The starting design is a helical minibinder of 70 residues, modelled against a DUF1249 domain-containing protein from Cardiobacteriaceae.

Target sequence: MQNPRFMQRTETPLQSLYEHNYWLFRLVLPQPPEDDGWYILRAPQRAALYLRCTGRHAYTSEWLLGHFYPTRQQRRFAPDYRIRVYHDARLAEAMLDADLPVRALRAAKRAQNRALAEWLDYCRRHQYRLDGATQTAPLLDSA

Starting binder sequence: SLDKEIIKSLKKMIKSNPESTKNKMRNIIEAIKNVEADREQLRLHLKQLAIMLKDEKQKKKVKKFIKKLS

The binder's helix 3 lays E40, Q41, L44, H45, K47 and I51 along a helical stretch of the target from A111 to H126, while its Q48 reaches target D80 and Y81. From helix 2, binder K24, N27 and E30 meet the target's strand residues D80, A78 and Y69. Between these helices, binder D38 pairs with target R46.

All structures and changes in binding here come from computer prediction, with nothing measured in a laboratory. Each trial makes replacements in the parent sequence, the best binder so far, and is compared with it.

Problem: K24 in helix 2 forms a salt bridge with target D80, while E40 in helix 3 rests on target Y122, pairs with R125 and hydrogen-bonds to H126. What does K24Y/E40Q do?

Solution: The variant is far less likely to bind, by the model, and finds no reliable placement. Removing two salt bridges is a plausible cause, though their effects cannot be separated.

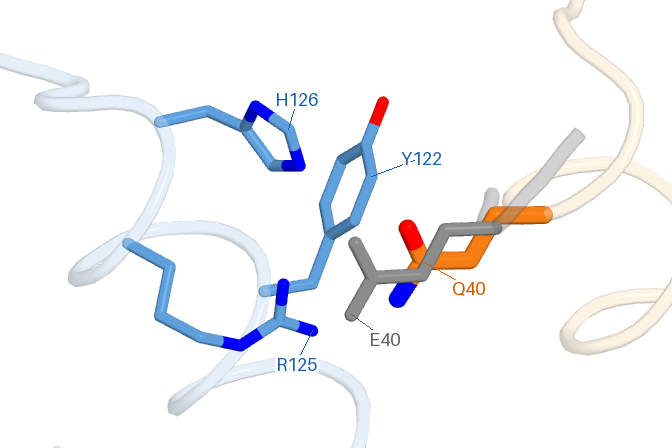
E40Q beside target Y122, R125 and H126, with the old side chain gray, the new one orange and target residues blue. Dashes in these pictures mark polar contacts in a single prediction; the description keeps to bonds found in a majority of the models.

Problem: Q48 in helix 3 hydrogen-bonds to the backbone of target D80 and lies against Y81. How does Q48E fare?

Solution: It is predicted to bind much more weakly. The glutamate still touches target Y81 but brings a negative charge close to D80. Repulsion and the loss of the amide's hydrogen-bond donor probably both contribute.

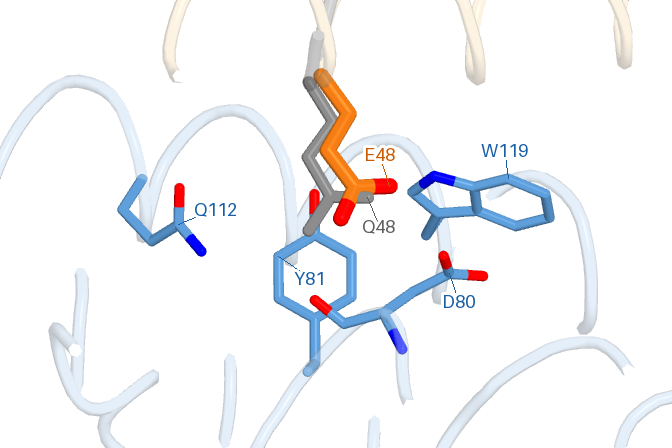
Q48E among target D80, Y81, Q112 and W119.

Problem: The binder's loop residue E36 only grazes target R46 and A47. What follows from E36V?

Solution: Predicted binding is about the same. Valine brushes target A47, and binder E30 loses contact with target Y69. The charge at position 36 seems to matter little, and the parent sequence stays.

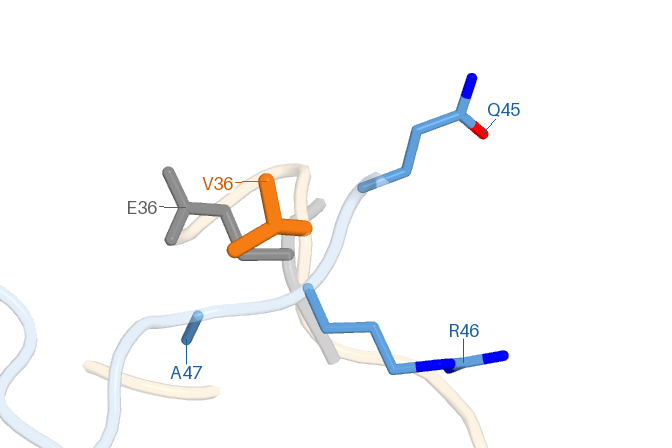
E36V near target Q45, R46 and A47.

Problem: In the same loop, D38 makes a salt bridge with target R46 and a hydrogen bond to Y122. What happens with D38Y?

Solution: The modelled interface deteriorates sharply, leaving no dependable binding arrangement. A bulky, neutral ring presumably cannot supply the links that the short carboxylate makes.

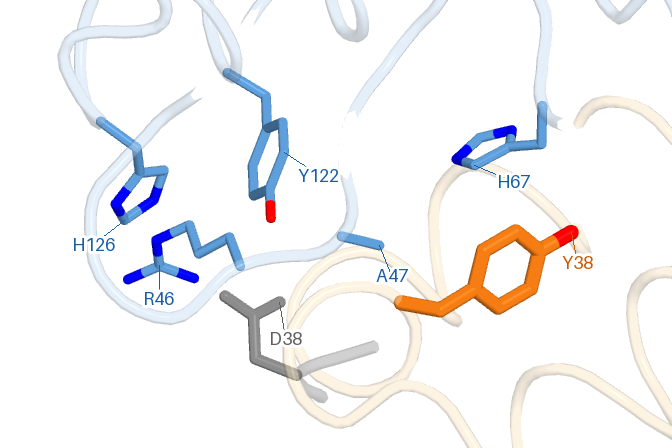
D38Y laid onto the parent's pose, with target R46, Y122 and H126.

Problem: Binder E40 engages target Y122, R125 and H126. What is the effect of E40L alone?

Solution: It is expected to reduce affinity greatly, and the binder cannot be placed with confidence. Leucine could cover an aromatic ring but offers neither charge nor hydrogen bonding, which suggests that these polar links matter.

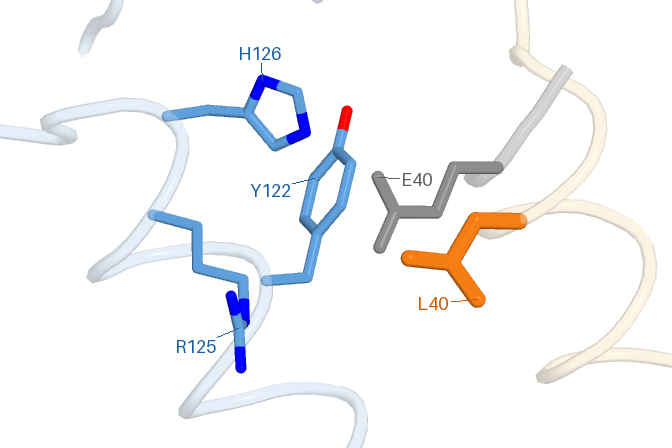
E40L with target Y122, R125 and H126.

Problem: E36M/E40D changes the loop residue skimming target R46 and A47, and shortens the acid that reaches target R125 and H126. How does the pair compare?

Solution: This variant is predicted to bind more weakly. M36 meets target Y69 and P70, binder E30 leaves Y69, and D40 keeps only target Y122. Aspartate may be too short to reach the polar partners, although the methionine could share responsibility.

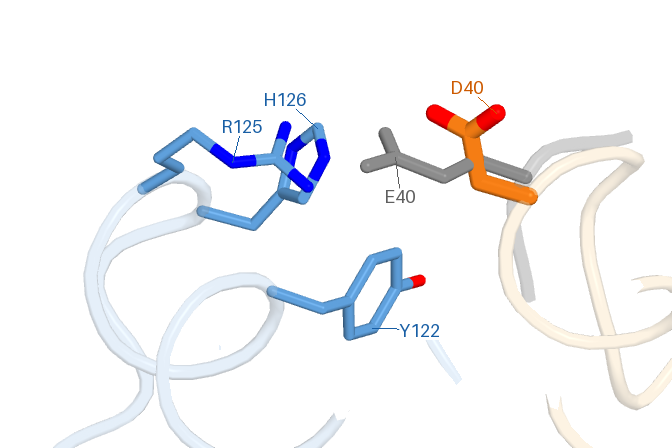
E40D next to target Y122, R125 and H126.

Problem: L44 in helix 3 nestles among target E118, W119 and Y122, while binder E36 sits at the rim. What comes of E36Y/L44F?

Solution: By the model, binding becomes much less likely. F44 keeps the same neighbours, Y36 grazes target Q45 and A47, and binder Q41 gains a hydrogen bond to target Y128. These contacts do not explain the drop. A poor fit for the larger ring at 44 is possible, but it is not tested alone.

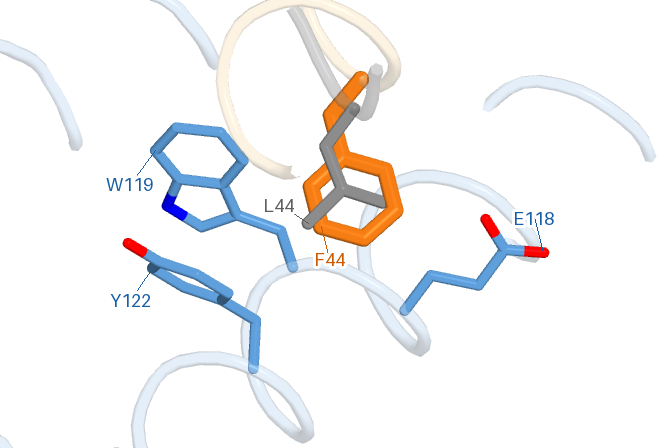
L44F against target E118, W119 and Y122.

Problem: Binder D38 links target R46 and Y122, and binder Q48 contacts target D80 and Y81. What does the more hydrophobic D38V/Q48F give?

Solution: Predicted binding is far weaker, with no trustworthy pose. Neither new side chain can make its predecessor's polar bonds, so either or both may be responsible.

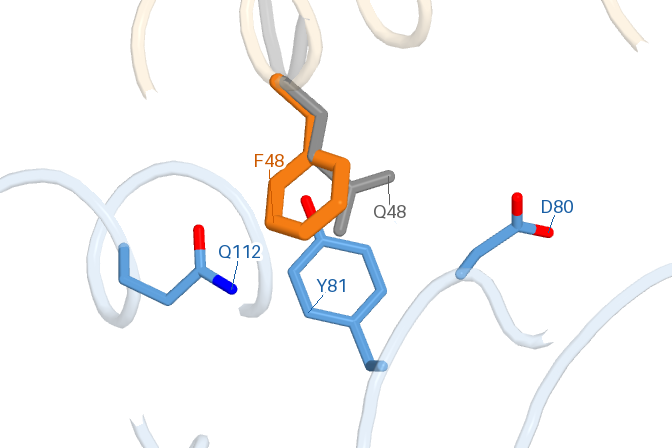
Q48F laid onto the parent's pose, with target D80, Y81 and Q112.

Problem: E36Q neutralizes the loop glutamate that lightly touches target R46 and A47. Does predicted affinity move?

Solution: It stays essentially level, and the parent sequence is retained. Q36 settles against target A47. As with valine, the result suggests a tolerant position at the edge of the interface.

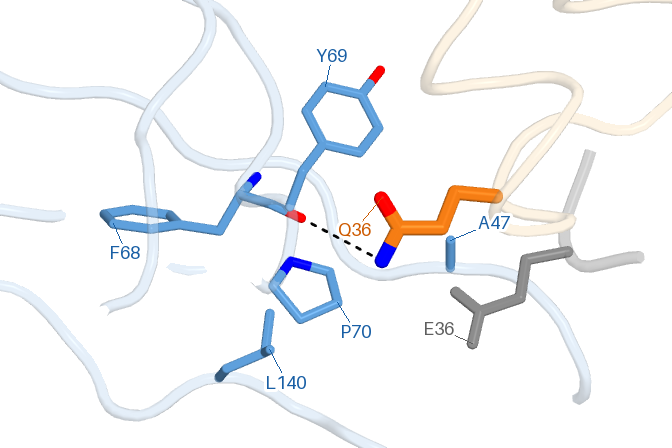
E36Q with target A47, Y69 and P70.

Problem: P18, in the loop before the binder's helix 2, has no consistent contact with the target. What does P18R change?

Solution: The variant is predicted to bind more tightly and becomes the parent sequence. R18 leans on target A98, so the longer side chain probably extends the interface to a loop that proline does not reach.

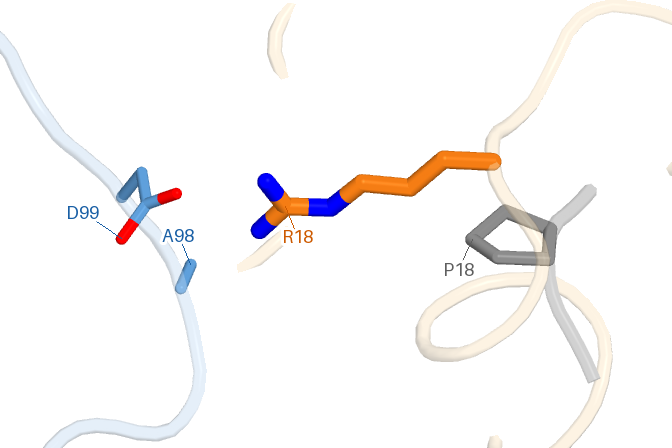
P18R beside target A98 and D99.

Problem: In this parent, Q41 of helix 3 hydrogen-bonds to target H67 and Y122 and lies against W119 and Y122. Binder R43 just brushes target E118. How does Q41Y/R43Q perform?

Solution: The modelled interface deteriorates. Y41 touches the same target residues but lacks the hydrogen bond to Y122, Q43 has no lasting contact, and binder K47 no longer rests against target E118. The missing bond may matter, though neither replacement is isolated.

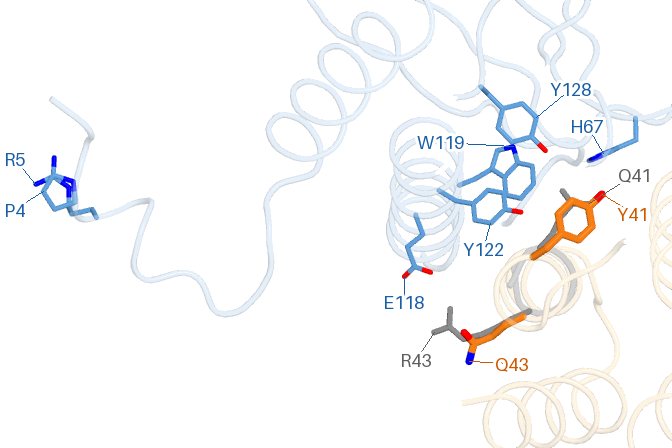
Q41Y/R43Q with target H67, E118, W119 and Y122.

Problem: Neither K54, in the loop after helix 3, nor K63, in helix 4, steadily touches the target. What results from K54E/K63Q?

Solution: The pair is expected to enhance affinity, and both join P18R in the parent sequence. E54 touches target P101 and forms a salt bridge with R103, while Q63 remains unengaged. Binder R18 moves from target A98 to L100 and D99, pairing with the latter's charge, and binder D38 loses some packing with target Y122. The new charge pairs are the likeliest explanation, but a contribution from K63Q cannot be excluded.

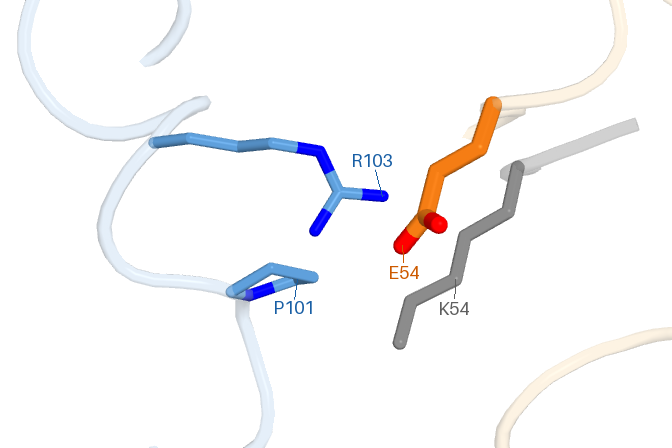
K54E near target P101 and R103.

Problem: E30 in helix 2 lies against target Y69. What difference does E30M make?

Solution: The model finds little difference, so the parent sequence stands. Methionine covers the same ring, suggesting that this contact does not depend on charge.

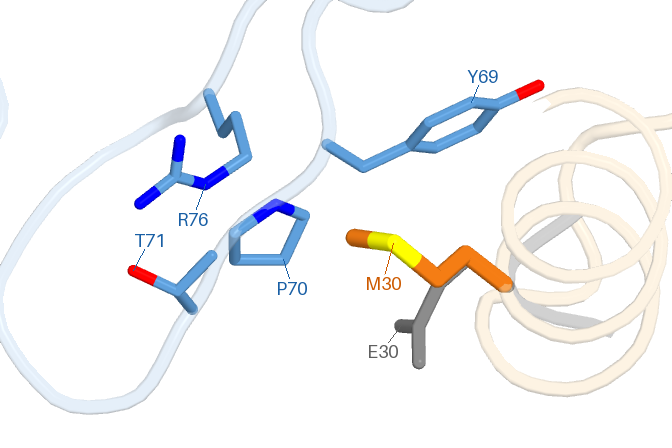
E30M with target Y69, P70, T71 and R76.

Problem: Binder R18 now engages target D99 and L100, and binder Q41 contacts target H67, W119 and Y122. Where does R18P/Q41E lead?

Solution: Weaker binding is predicted. Proline gives up the loop contacts, and although E41 keeps glutamine's partners, binder D38 loses its hydrogen bond to target Y122. Undoing P18R probably contributes, and the new charge at 41 may too.

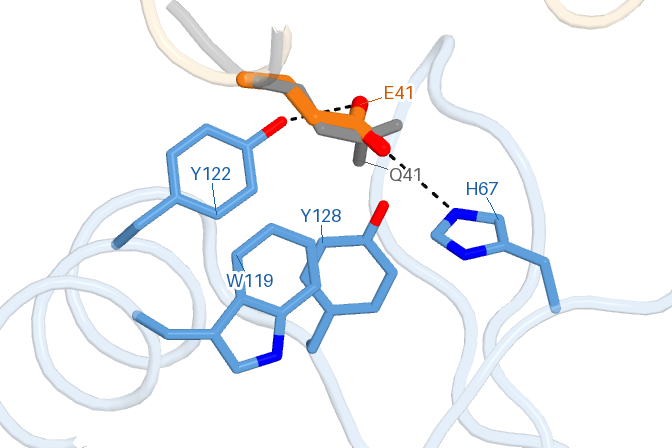
Q41E among target H67, W119, Y122 and Y128.

Problem: M52 at the end of helix 3 skims target D97 and Q112, and the next binder residue, L53, has no stable target contact. What about M52K/L53A?

Solution: A large reduction in affinity is expected. K52 forms salt bridges with target D80 and D97, but the binder shifts: its V35 and H45 gain target A47 and Y69, respectively, while its R18 loses D99 and L100. New salt bridges apparently cannot offset the rearrangement, and trimming L53 might also loosen the binder's own fold.

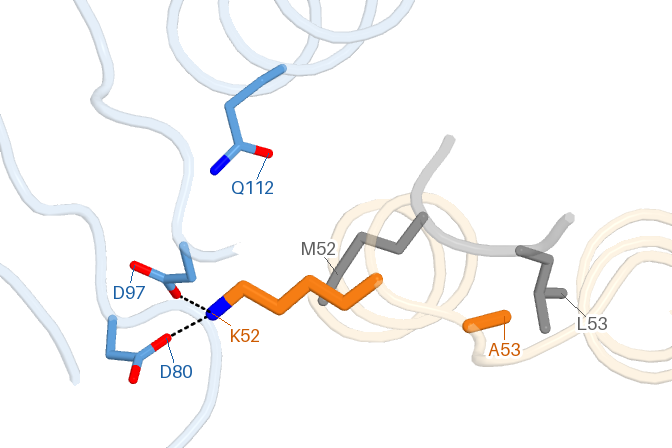
M52K/L53A with target D80, D97 and Q112.

Problem: N27 in helix 2 touches target Y69 and A78 and hydrogen-bonds to R76. How does N27D compare?

Solution: Expected affinity is roughly unchanged, and the replacement is not carried forward. D27 forms a salt bridge with target R76 and keeps A78 but not Y69, while binder E36 loses target A47. The gain and losses may cancel.

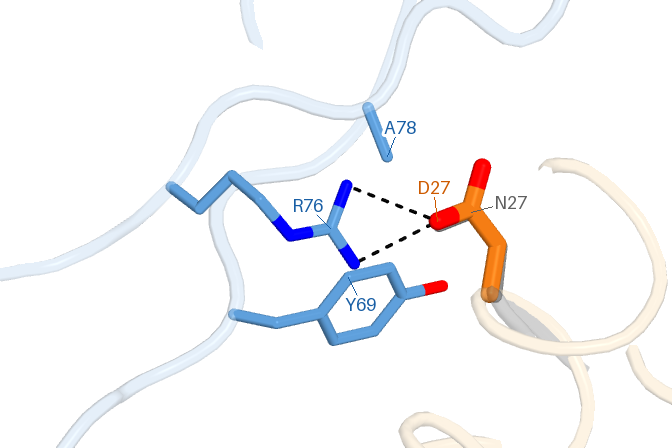
N27D beside target Y69, R76 and A78.

Problem: H45 in helix 3 rests against target W119. What is the consequence of H45V?

Solution: The modelled interface deteriorates greatly. The binder is repositioned, with V45 against target F77, A78 and P79. Binder R43 gains a salt bridge with target E118, but binder S20 loses target D97 and D99, and binder N27 loses A78. Histidine's ring may help set the binder's position against the tryptophan.

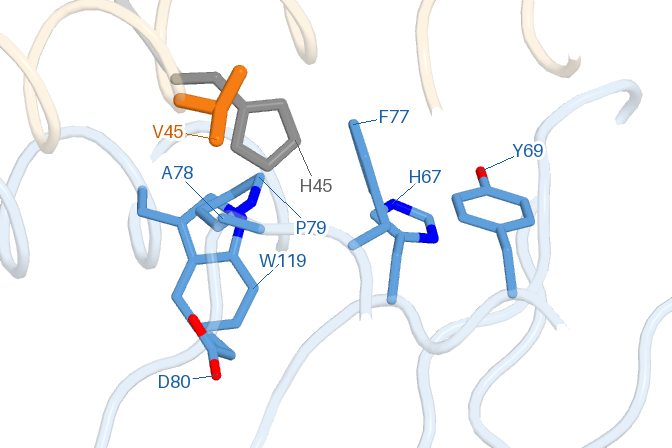
H45V with target F77, A78, P79 and W119.

Problem: The binder's loop residue N17 has no regular target partner, whereas its Q41 hydrogen-bonds to target H67 and Y122. What does N17K/Q41M bring?

Solution: It is predicted to bind far more weakly. K17 finds no steady partner, and M41 touches target W119 and Y122 without either hydrogen bond. Binder R18 loses target L100, and binder S20 loses D97 and D99. Losing the amide at 41 is a likely cause, though K17 could disturb its own loop.

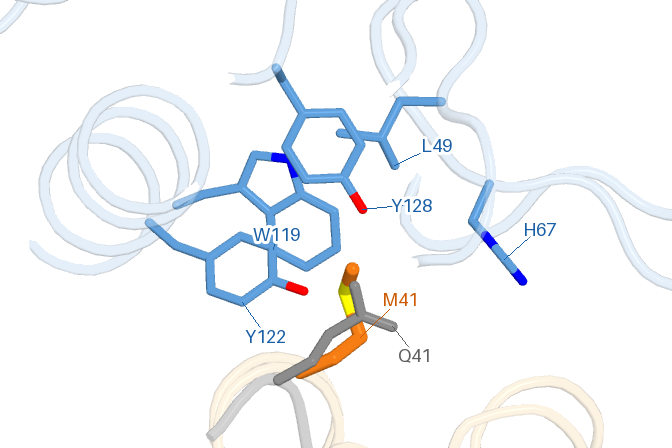
Q41M among target H67, W119, Y122 and Y128.

Problem: Binder D38 still bonds to target R46 and Y122. What happens when D38L puts a similarly branched, nonpolar side chain there?

Solution: The model makes binding much less likely and yields no convincing placement. With tyrosine giving the same result, the missing carboxylate is a better explanation than bulk alone.

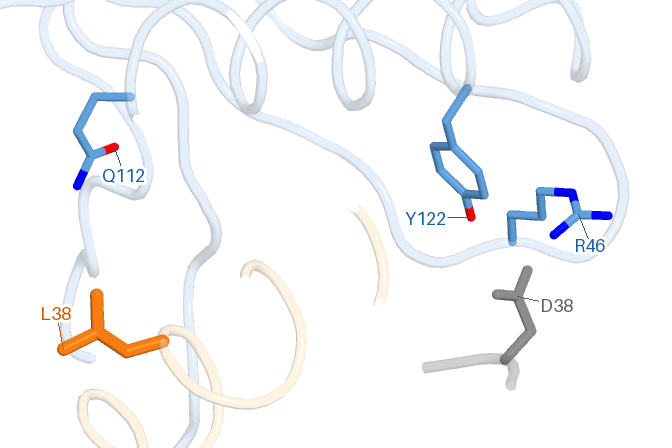
D38L laid onto the parent's pose, with target R46, Q112 and Y122.

The best design overall is P18R/K54E/K63Q. Its interface is modelled with confidence, and it is predicted to bind much more tightly than the starting design.

Final binder sequence: SLDKEIIKSLKKMIKSNRESTKNKMRNIIEAIKNVEADREQLRLHLKQLAIMLEDEKQKKKVQKFIKKLS

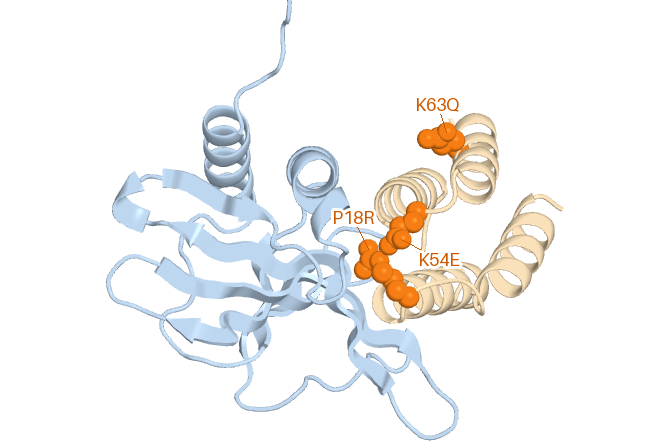
The final complex, with the target pale blue, the binder pale orange and the side chains that differ from the start as orange spheres.

Against this target, the predictions favor a precisely matched polar centre. That means aspartate at binder position 38 for target R46 and Y122, glutamate at 40 for target R125 and H126, and neutral glutamine at 48 for the backbone of target D80. Histidine at 45 is preferred over valine beside target W119. Glutamine at 41 and leucine at 44 also appear to suit the target's aromatic patch of W119 and Y122, although that evidence comes only from paired replacements.

The predicted gains lie at the edges, with arginine at binder position 18 reaching the target loop around D99 and, probably, glutamate at 54 facing target R103. Binder positions 27, 30 and 36 tolerate the single replacements tried, without clear benefit. The predictions argue against hydrophobic side chains at 38 or 40, a negative charge beside target D80, and new contacts that come at the price of shifting the whole binder.